Student: The target is a MaoC-like domain-containing protein from a Rhodospirillaceae bacterium, possibly just one domain of it.

Its sequence is: MAILTADTPVGFELPPIARRFDVSMFAAGGMKTIHNDDEAARAEGLEGAVAVGPQVASLIFRLMSMCFGEGWIVGGRNAITFRRPVGVNDYCIARGVVRTKEPEGDGKLRLECEVWVETEKGEKAIVGTCSGLVDA

The starting minibinder is: MKIKDYDGFRIILEEKDEGKYNATIYDLKNDDSVEMKISAHKDNTVEMEQKASSKINSIIVILLISLILLLIL

In silico complex, binder last:
């Protein structure tokens, strides 16, 4: 069941989802990479091993699927910016707020959400907008 | 043009211009698909638009969308 409907008000805060991206998610068959080895990451100028950006972004896409259901797959849109890396084992929270509601034709409304992923350090690793369809 | 198969799904990824992609996720078992237009910008911004002709398993599609971003970025 989709959480968002035509009756959802602008300003509605999406139910957040959270995940820790542990090092086992980035194993590469024993190969040391910037995603599974601190020394490899430091050789590239990072503070330590970092999560794969598109996998962190999947938390936002999962939030959108929960909120819009079928309306995310059928007509979802996103515009997101990867602002900073997320350390391996950092705790991440995907959040969002409904900002606009517009008719899109064919009995649909498009709800646009501001979305972001914040880390346990209080920084926004990913920011942007997502939208999906609901029945009018 | 890249083609990747994942257990009954096929991803077709085609770069149309620098940073502009068309992608299709085919569910080969159910004859369903999701089409996507993707713009990847030099400022680490990605824009994506999804269009589907029928219902498809959203959990698997979410994972495949993330895989498409990995292939691009």
């Amino acid at each position: 069941m989709a959480i968002l409907t035509a009756d959802t008000p602008v300003g509605f805060e999406l139910p957040p989802i959270a995940r820790r991206f542990d090092v086992s998610m980035f194993a590469a068959g024993g190969m040391k990479t910037i995603h599974n080895d601190d020394e490899a990451a430091r050789a590239e100028g990072l503070e330590g091993a970092v999560a794969v950006g598109p996998q962190v972004a999947s938390l936002i896409f999962r939030l959108m699927s929960m909120c819009f259901g079928e309306g995310w797959i059928v007509g979802g849109r996103n515009a997101i910016t990867f602002r900073r890396p997320v350390g391996v084992n950092d705790y991440c929270i995907a959040r969002g707020v409904v900002r606009t509601k517009e008719p899109e034709g064919d009995g649909k409304l498009r709800l646009e959400c501001e979305v972001w992923v914040e880390t346990e350090k209080g920084e926004k690793a990913i920011v942007g907008t997502c939208s999906g369809l609901v029945d009018a | 043009m890249k083609i990747k198969d994942y257990d009954g799904f096929r991803i077709i990824l085609e770069e149309k211009d620098e940073g502009k992609y068309n992608a299709t996720i085919y569910d080969l078992k159910n004859d369903d698909s999701v089409e996507m237009k993707i713009s990847a910008h030099k400022d680490n911004t990605v824009e994506m638009e999804q269009k589907a002709s029928s219902k498809i398993n959203s959990i698997i599609v979410i994972l495949l969308i993330s895989l498409i971003l990995l292939l691009i970025l």

Where do they meet?

Tutor: The site combines a target strand, R77 to F82, the loop before it, and a helical surface including P54, F61, W72 and I73. Binder residues N44 to Q50 pair with that strand and loop, while the binder helix lays I62, I65 and L69 against target F61. All structures and binding effects here are inferred by computation, not measured.

Student: What does T45D+L70P do?

Tutor: Computed binding goes down sharply. Binder T45 hydrogen-bonds to target T81 and binder L70 rests on target P54, but the variant has no reliable placement. Proline may disrupt the helix, though the two effects cannot be separated.

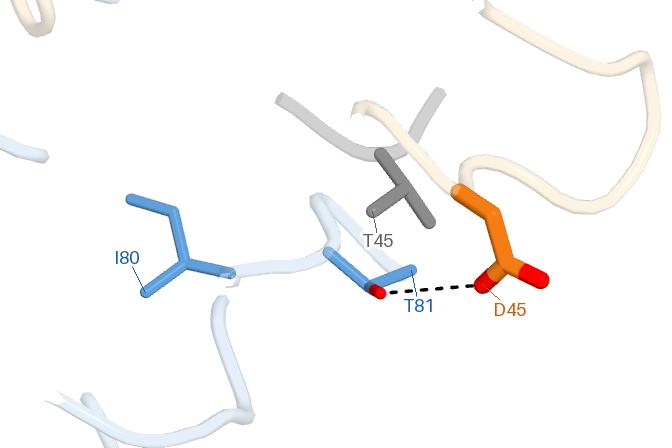
T45D is shown near target I80 and T81, with the old side chain gray, the new one orange and target residues blue. These views use one predicted model apiece and draw its polar contacts as dashes; a bond that most other predictions lack is treated as absent in the text.

Student: What about S58A in the binder's loop?

Tutor: It is predicted to be harmless, with no real gain. Alanine touches target I73 where serine has no stable partner, and binder I62 shifts from target S65 to R62. The starting design remains the parent sequence.

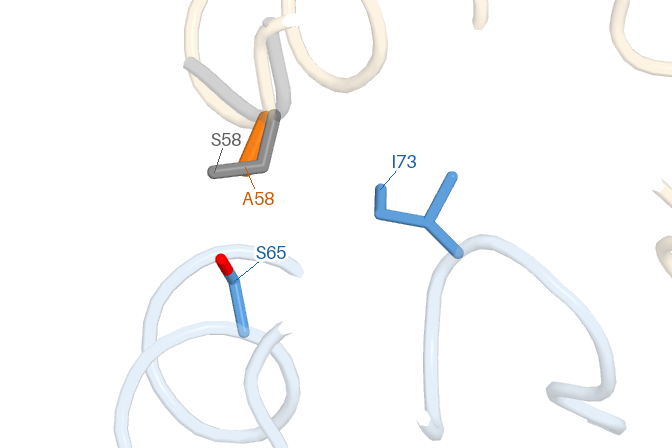
S58A is shown with target S65 and I73.

Student: And Q50L, on the pairing strand?

Tutor: The modelled interaction gets stronger. Leucine gives up glutamine's hydrogen bond to the backbone of target W72, but keeps the packing on W72 and G76 and the backbone bond to G76, and adds target I73. Binder V34 also reaches I73, and binder M48 meets target F61 and W72. A nonpolar side chain probably suits this greasy patch better. Q50L joins the parent sequence.

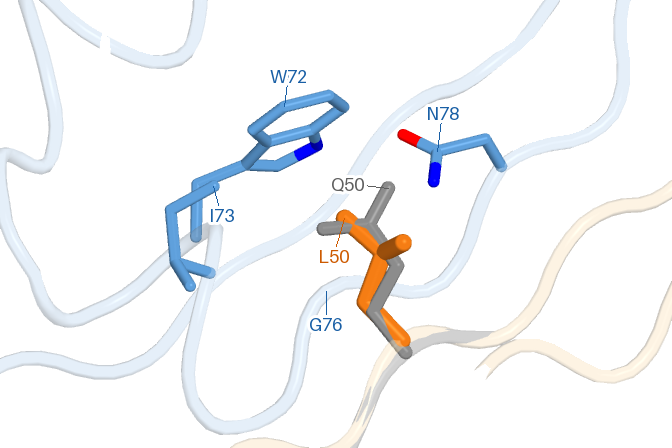
Q50L is shown with target W72, I73, G76 and N78.

Student: How does T45L+S58L+I65W fare?

Tutor: It ranks far worse, with no dependable binding mode. In the parent sequence, binder T45 and S58 hydrogen-bond to target T81 and S65 respectively, which leucine side chains cannot do. Binder I65 fits against target F61 and W72, where tryptophan may be too bulky. Any of these could contribute.

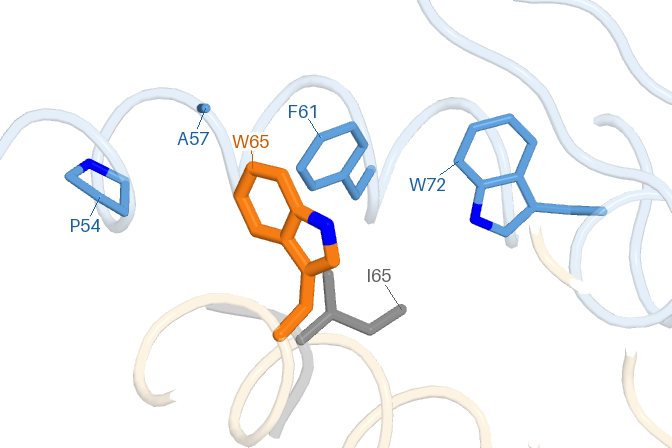
I65W is shown with target P54, A57, F61 and W72.

Student: What happens with E47H+A52L?

Tutor: The pair is expected to reduce affinity greatly. Binder E47 normally lies on target A79, while binder A52 touches target I73 and shares a backbone hydrogen bond with V74. Leucine might crowd that close approach, but the variant's position is too uncertain to tell.

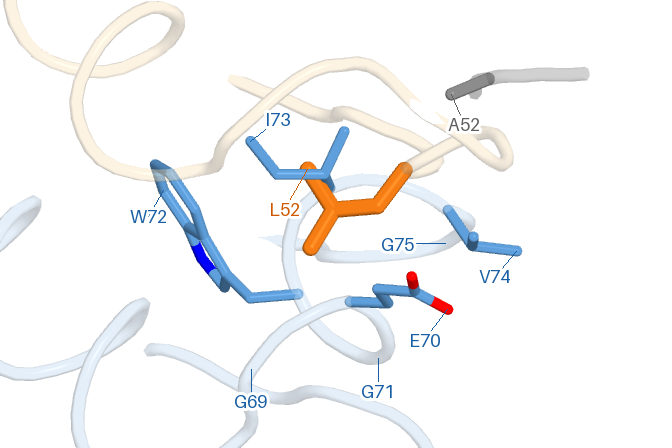
A52L, overlaid on the parent sequence's pose, is shown with target G69 through G75.

Student: And E49D+S66E+L70H?

Tutor: Computed binding goes up, and this becomes the parent sequence. On the binder helix, S66 only grazes the target, whereas the longer E66 lies against target Q55 and S58. Binder D49 still touches target R77 but loses the salt bridge, and H70 largely withdraws from target V52 and P54. Glutamate's reach is a plausible source of the gain, although this variant does not isolate it.

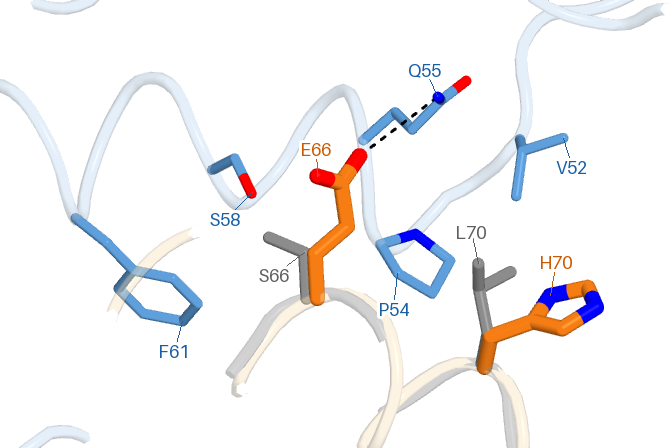
S66E+L70H is shown with target V52, P54, Q55, S58 and F61.

Student: What comes of I56M+I59P?

Tutor: This is predicted to be helpful, and both mutations carry forward. Their own contacts explain little: binder position 56 skims target I73 either way, and 59 has no lasting partner. Nearby, binder S54 and N57 gain contact with target E70, and N57 takes over the hydrogen bond to target S65 from binder S58, which also leaves target I73. Proline at the start of the helix may reshape the preceding loop.

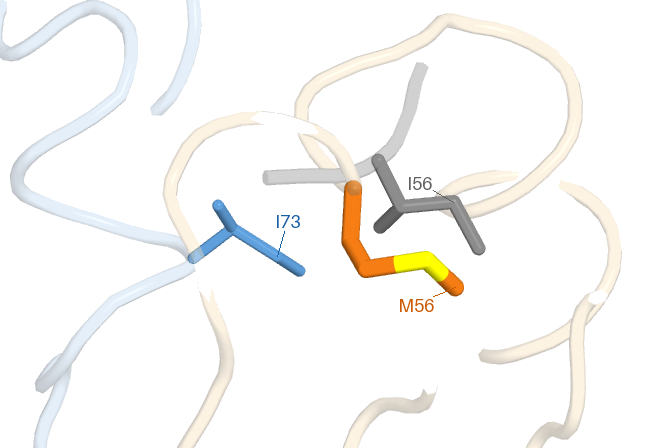
I56M is shown beside target I73.

Student: What about M1G+F9H?

Tutor: Computed binding is essentially unchanged, so the parent sequence stays. Neither binder position engages the target before or after. Binder M48 loses packing on target N78, and binder E66 on target S58, without evident cost.

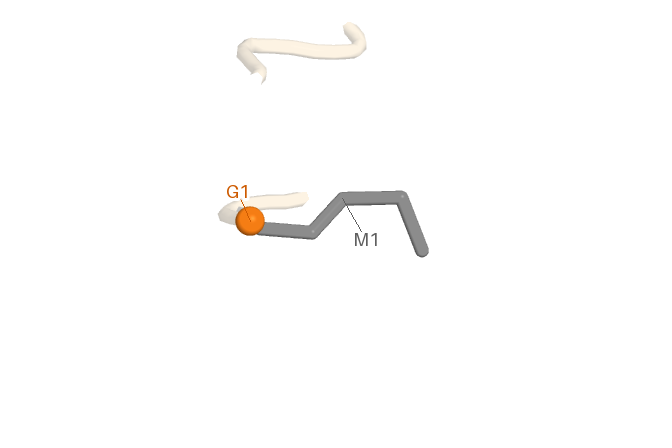
M1G is shown with no target residue close enough to draw.

Student: How does D49K+S53N+E66Y compare?

Tutor: The modelled interaction gets much weaker. Binder K49 still touches target R77, putting positive charges together. Binder Y66 keeps target P54 and Q55 but loses the packing and hydrogen bond that E66 now has with target S58. In the binder loop, N53 loses serine's faint contact with target I73 and V74, and S54 leaves target E70. Charge repulsion and the lost bond are both plausible causes.

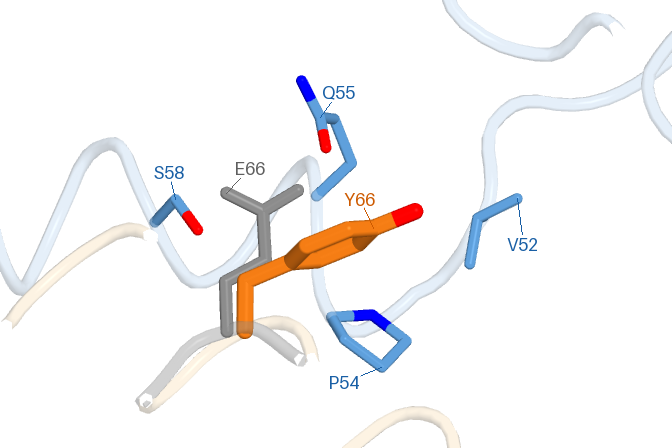
E66Y is shown with target V52, P54, Q55 and S58.

Student: What does I65V do by itself?

Tutor: It ranks worse. The shorter side chain on the binder helix still touches target F61 but no longer reaches W72, suggesting that isoleucine's extra carbon fills useful space. Binder S54 also slips off target E70, and binder N57 loses its bond to target S65.

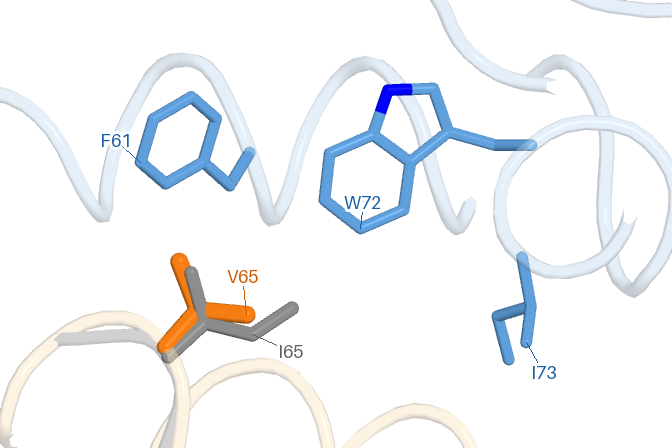
I65V is shown with target F61, W72 and I73.

Student: And S53M?

Tutor: That mutation is predicted to be harmful. Serine brushes target I73 and V74, while methionine finds no steady partner. Binder K55 replaces S54 against target E70, and the bond from binder N57 to target S65 disappears. The effect may be indirect, with serine supporting the loop's shape.

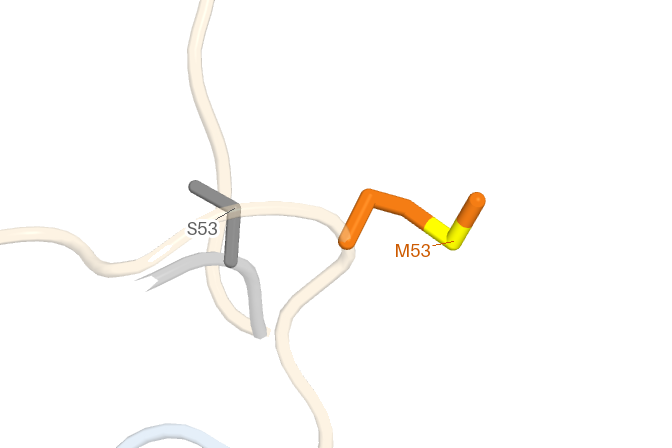
S53M is shown with no target residue near enough to include.

Student: What is the result of M48F+L73P?

Tutor: Computed binding goes down. On the binder strand, F48 keeps methionine's packing against target F61, W72 and N78, with some rearranged hydrogen bonding to N78. At the binder's end, P73 loses leucine's contact with target F82. Binder V34 also leaves target I73. Either the lost leucine or the rigid ring could be responsible.

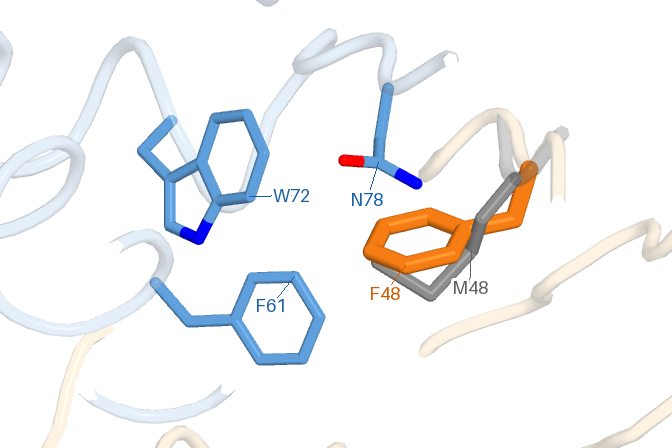
M48F is shown with target F61, W72 and N78.

Student: How about L50F+I65V+E66R?

Tutor: Expected affinity falls steeply. Binder F50 retains leucine's partners, but V65 loses target W72, R66 loses target S58, and A52 no longer rests on target I73. I65V is already unfavorable alone; the larger drop suggests that one or both of the other mutations add to the damage.

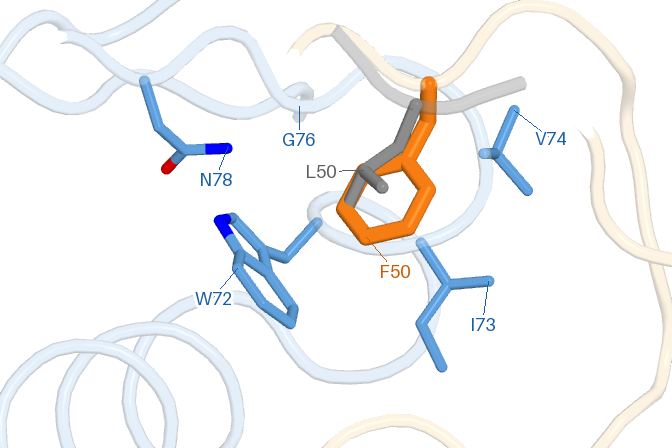
L50F is shown with target W72, I73, V74, G76 and N78.

Student: And N44P+N57L?

Tutor: This ranks far worse, and no trustworthy complex emerges. Binder N44 pairs its backbone with target F82, and proline, lacking an amide hydrogen, may disturb that strand pairing. Binder N57 sits against target E70 and I73 and hydrogen-bonds to S65, a bond leucine's side chain cannot make.

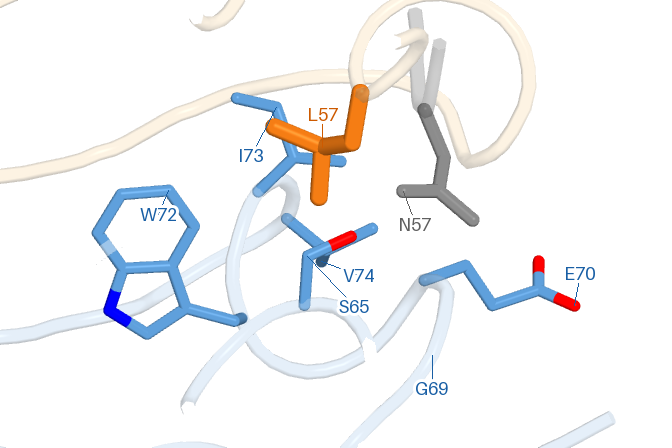
N57L, overlaid on the parent sequence's pose, is shown with target S65, G69, E70, W72, I73 and V74.

Student: What does E47I+D49L+N57D change?

Tutor: The modelled interaction gets weaker. Binder I47 and L49 keep the same target neighbors, A79 and R77. Binder D57, however, loses asparagine's hold on target S65, E70 and I73, perhaps because E70 repels it. A new salt bridge from binder K55 to target E70 does not rescue the variant.

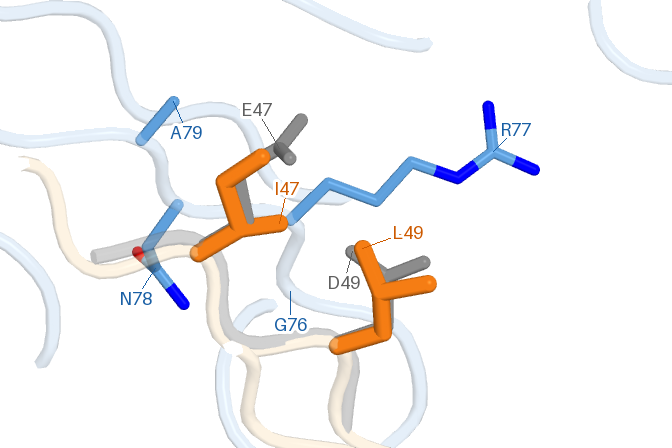
E47I+D49L is shown with target G76, R77, N78 and A79.

Student: What about E66D?

Tutor: It is expected to reduce affinity. Binder E66 lies against target P54, Q55 and S58 and hydrogen-bonds to that serine, whereas aspartate only grazes target S58 and F61. Binder M48 also loses target W72. Since the charge is unchanged, length seems to matter here.

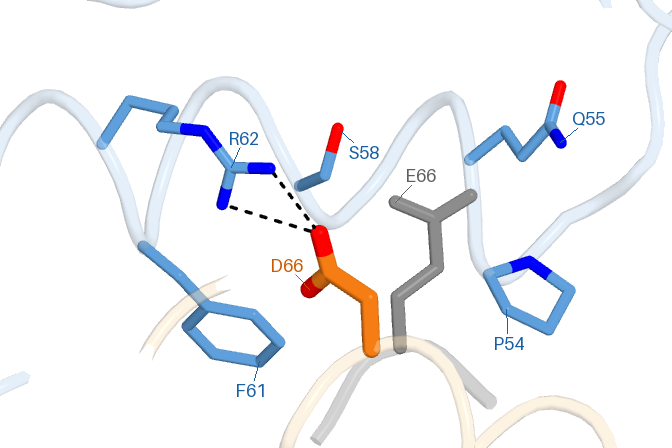
E66D is shown with target P54, Q55, S58, F61 and R62.

Student: And N44Y+A52Y?

Tutor: Computed binding goes down a long way. Both tyrosines keep their backbone bonds, to target F82 and V74 respectively, and binder Y52 even adds packing on V74, so the local contacts do not explain it. Elsewhere, binder V34 leaves target I73, S54 leaves target E70, and N57 loses its bond to target S65. The added bulk may displace the loop.

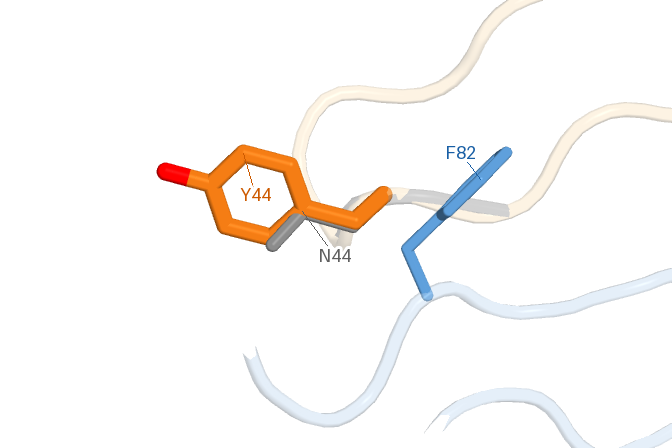
N44Y is shown beside target F82.

Student: Which design ranks best overall?

Tutor: The one carrying E49D+Q50L+I56M+I59P+S66E+L70H. It ranks far better than the start, and its interface is predicted with confidence.

Its sequence is: MKIKDYDGFRIILEEKDEGKYNATIYDLKNDDSVEMKISAHKDNTVEMDLKASSKMNSPIVILLIELILHLIL

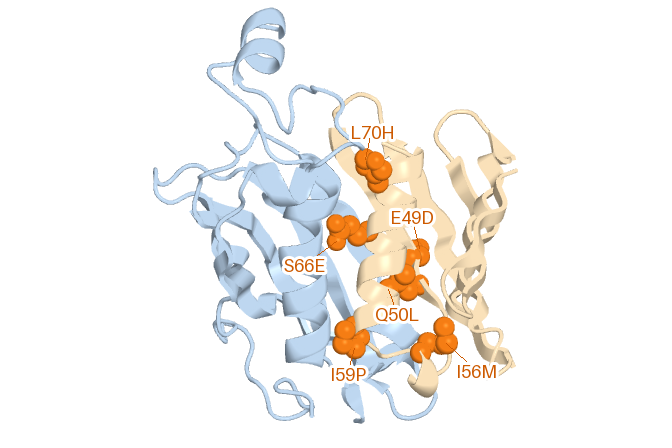
The final complex is shown with the target pale blue, the binder pale orange and side chains that differ from the start as orange spheres.

Student: So what does this target want from a binder?

Tutor: The predictions favor backbone pairing from binder positions 44, 46, 48, 50 and 52 to target F82, I80, N78, G76 and V74. Beside it, they favor nonpolar side chains over target F61, W72 and I73. Single mutations support binder L50 over glutamine and I65 over valine, while M48, I62 and L69 complete that packing and L73 covers target F82.

Around this core, they favor polar groups that reach their partners: binder E66 for target S58 and, on evidence from combined mutations, binder N57 for target S65 and T45 for target T81.

They argue against shortening binder 65 or 66, or putting methionine at 53. Bulky residues at 52 and prolines at 44, 70 or 73 also look risky, although each appears only alongside other mutations. Proline at 59, where the helix begins, is compatible with the best predicted binding.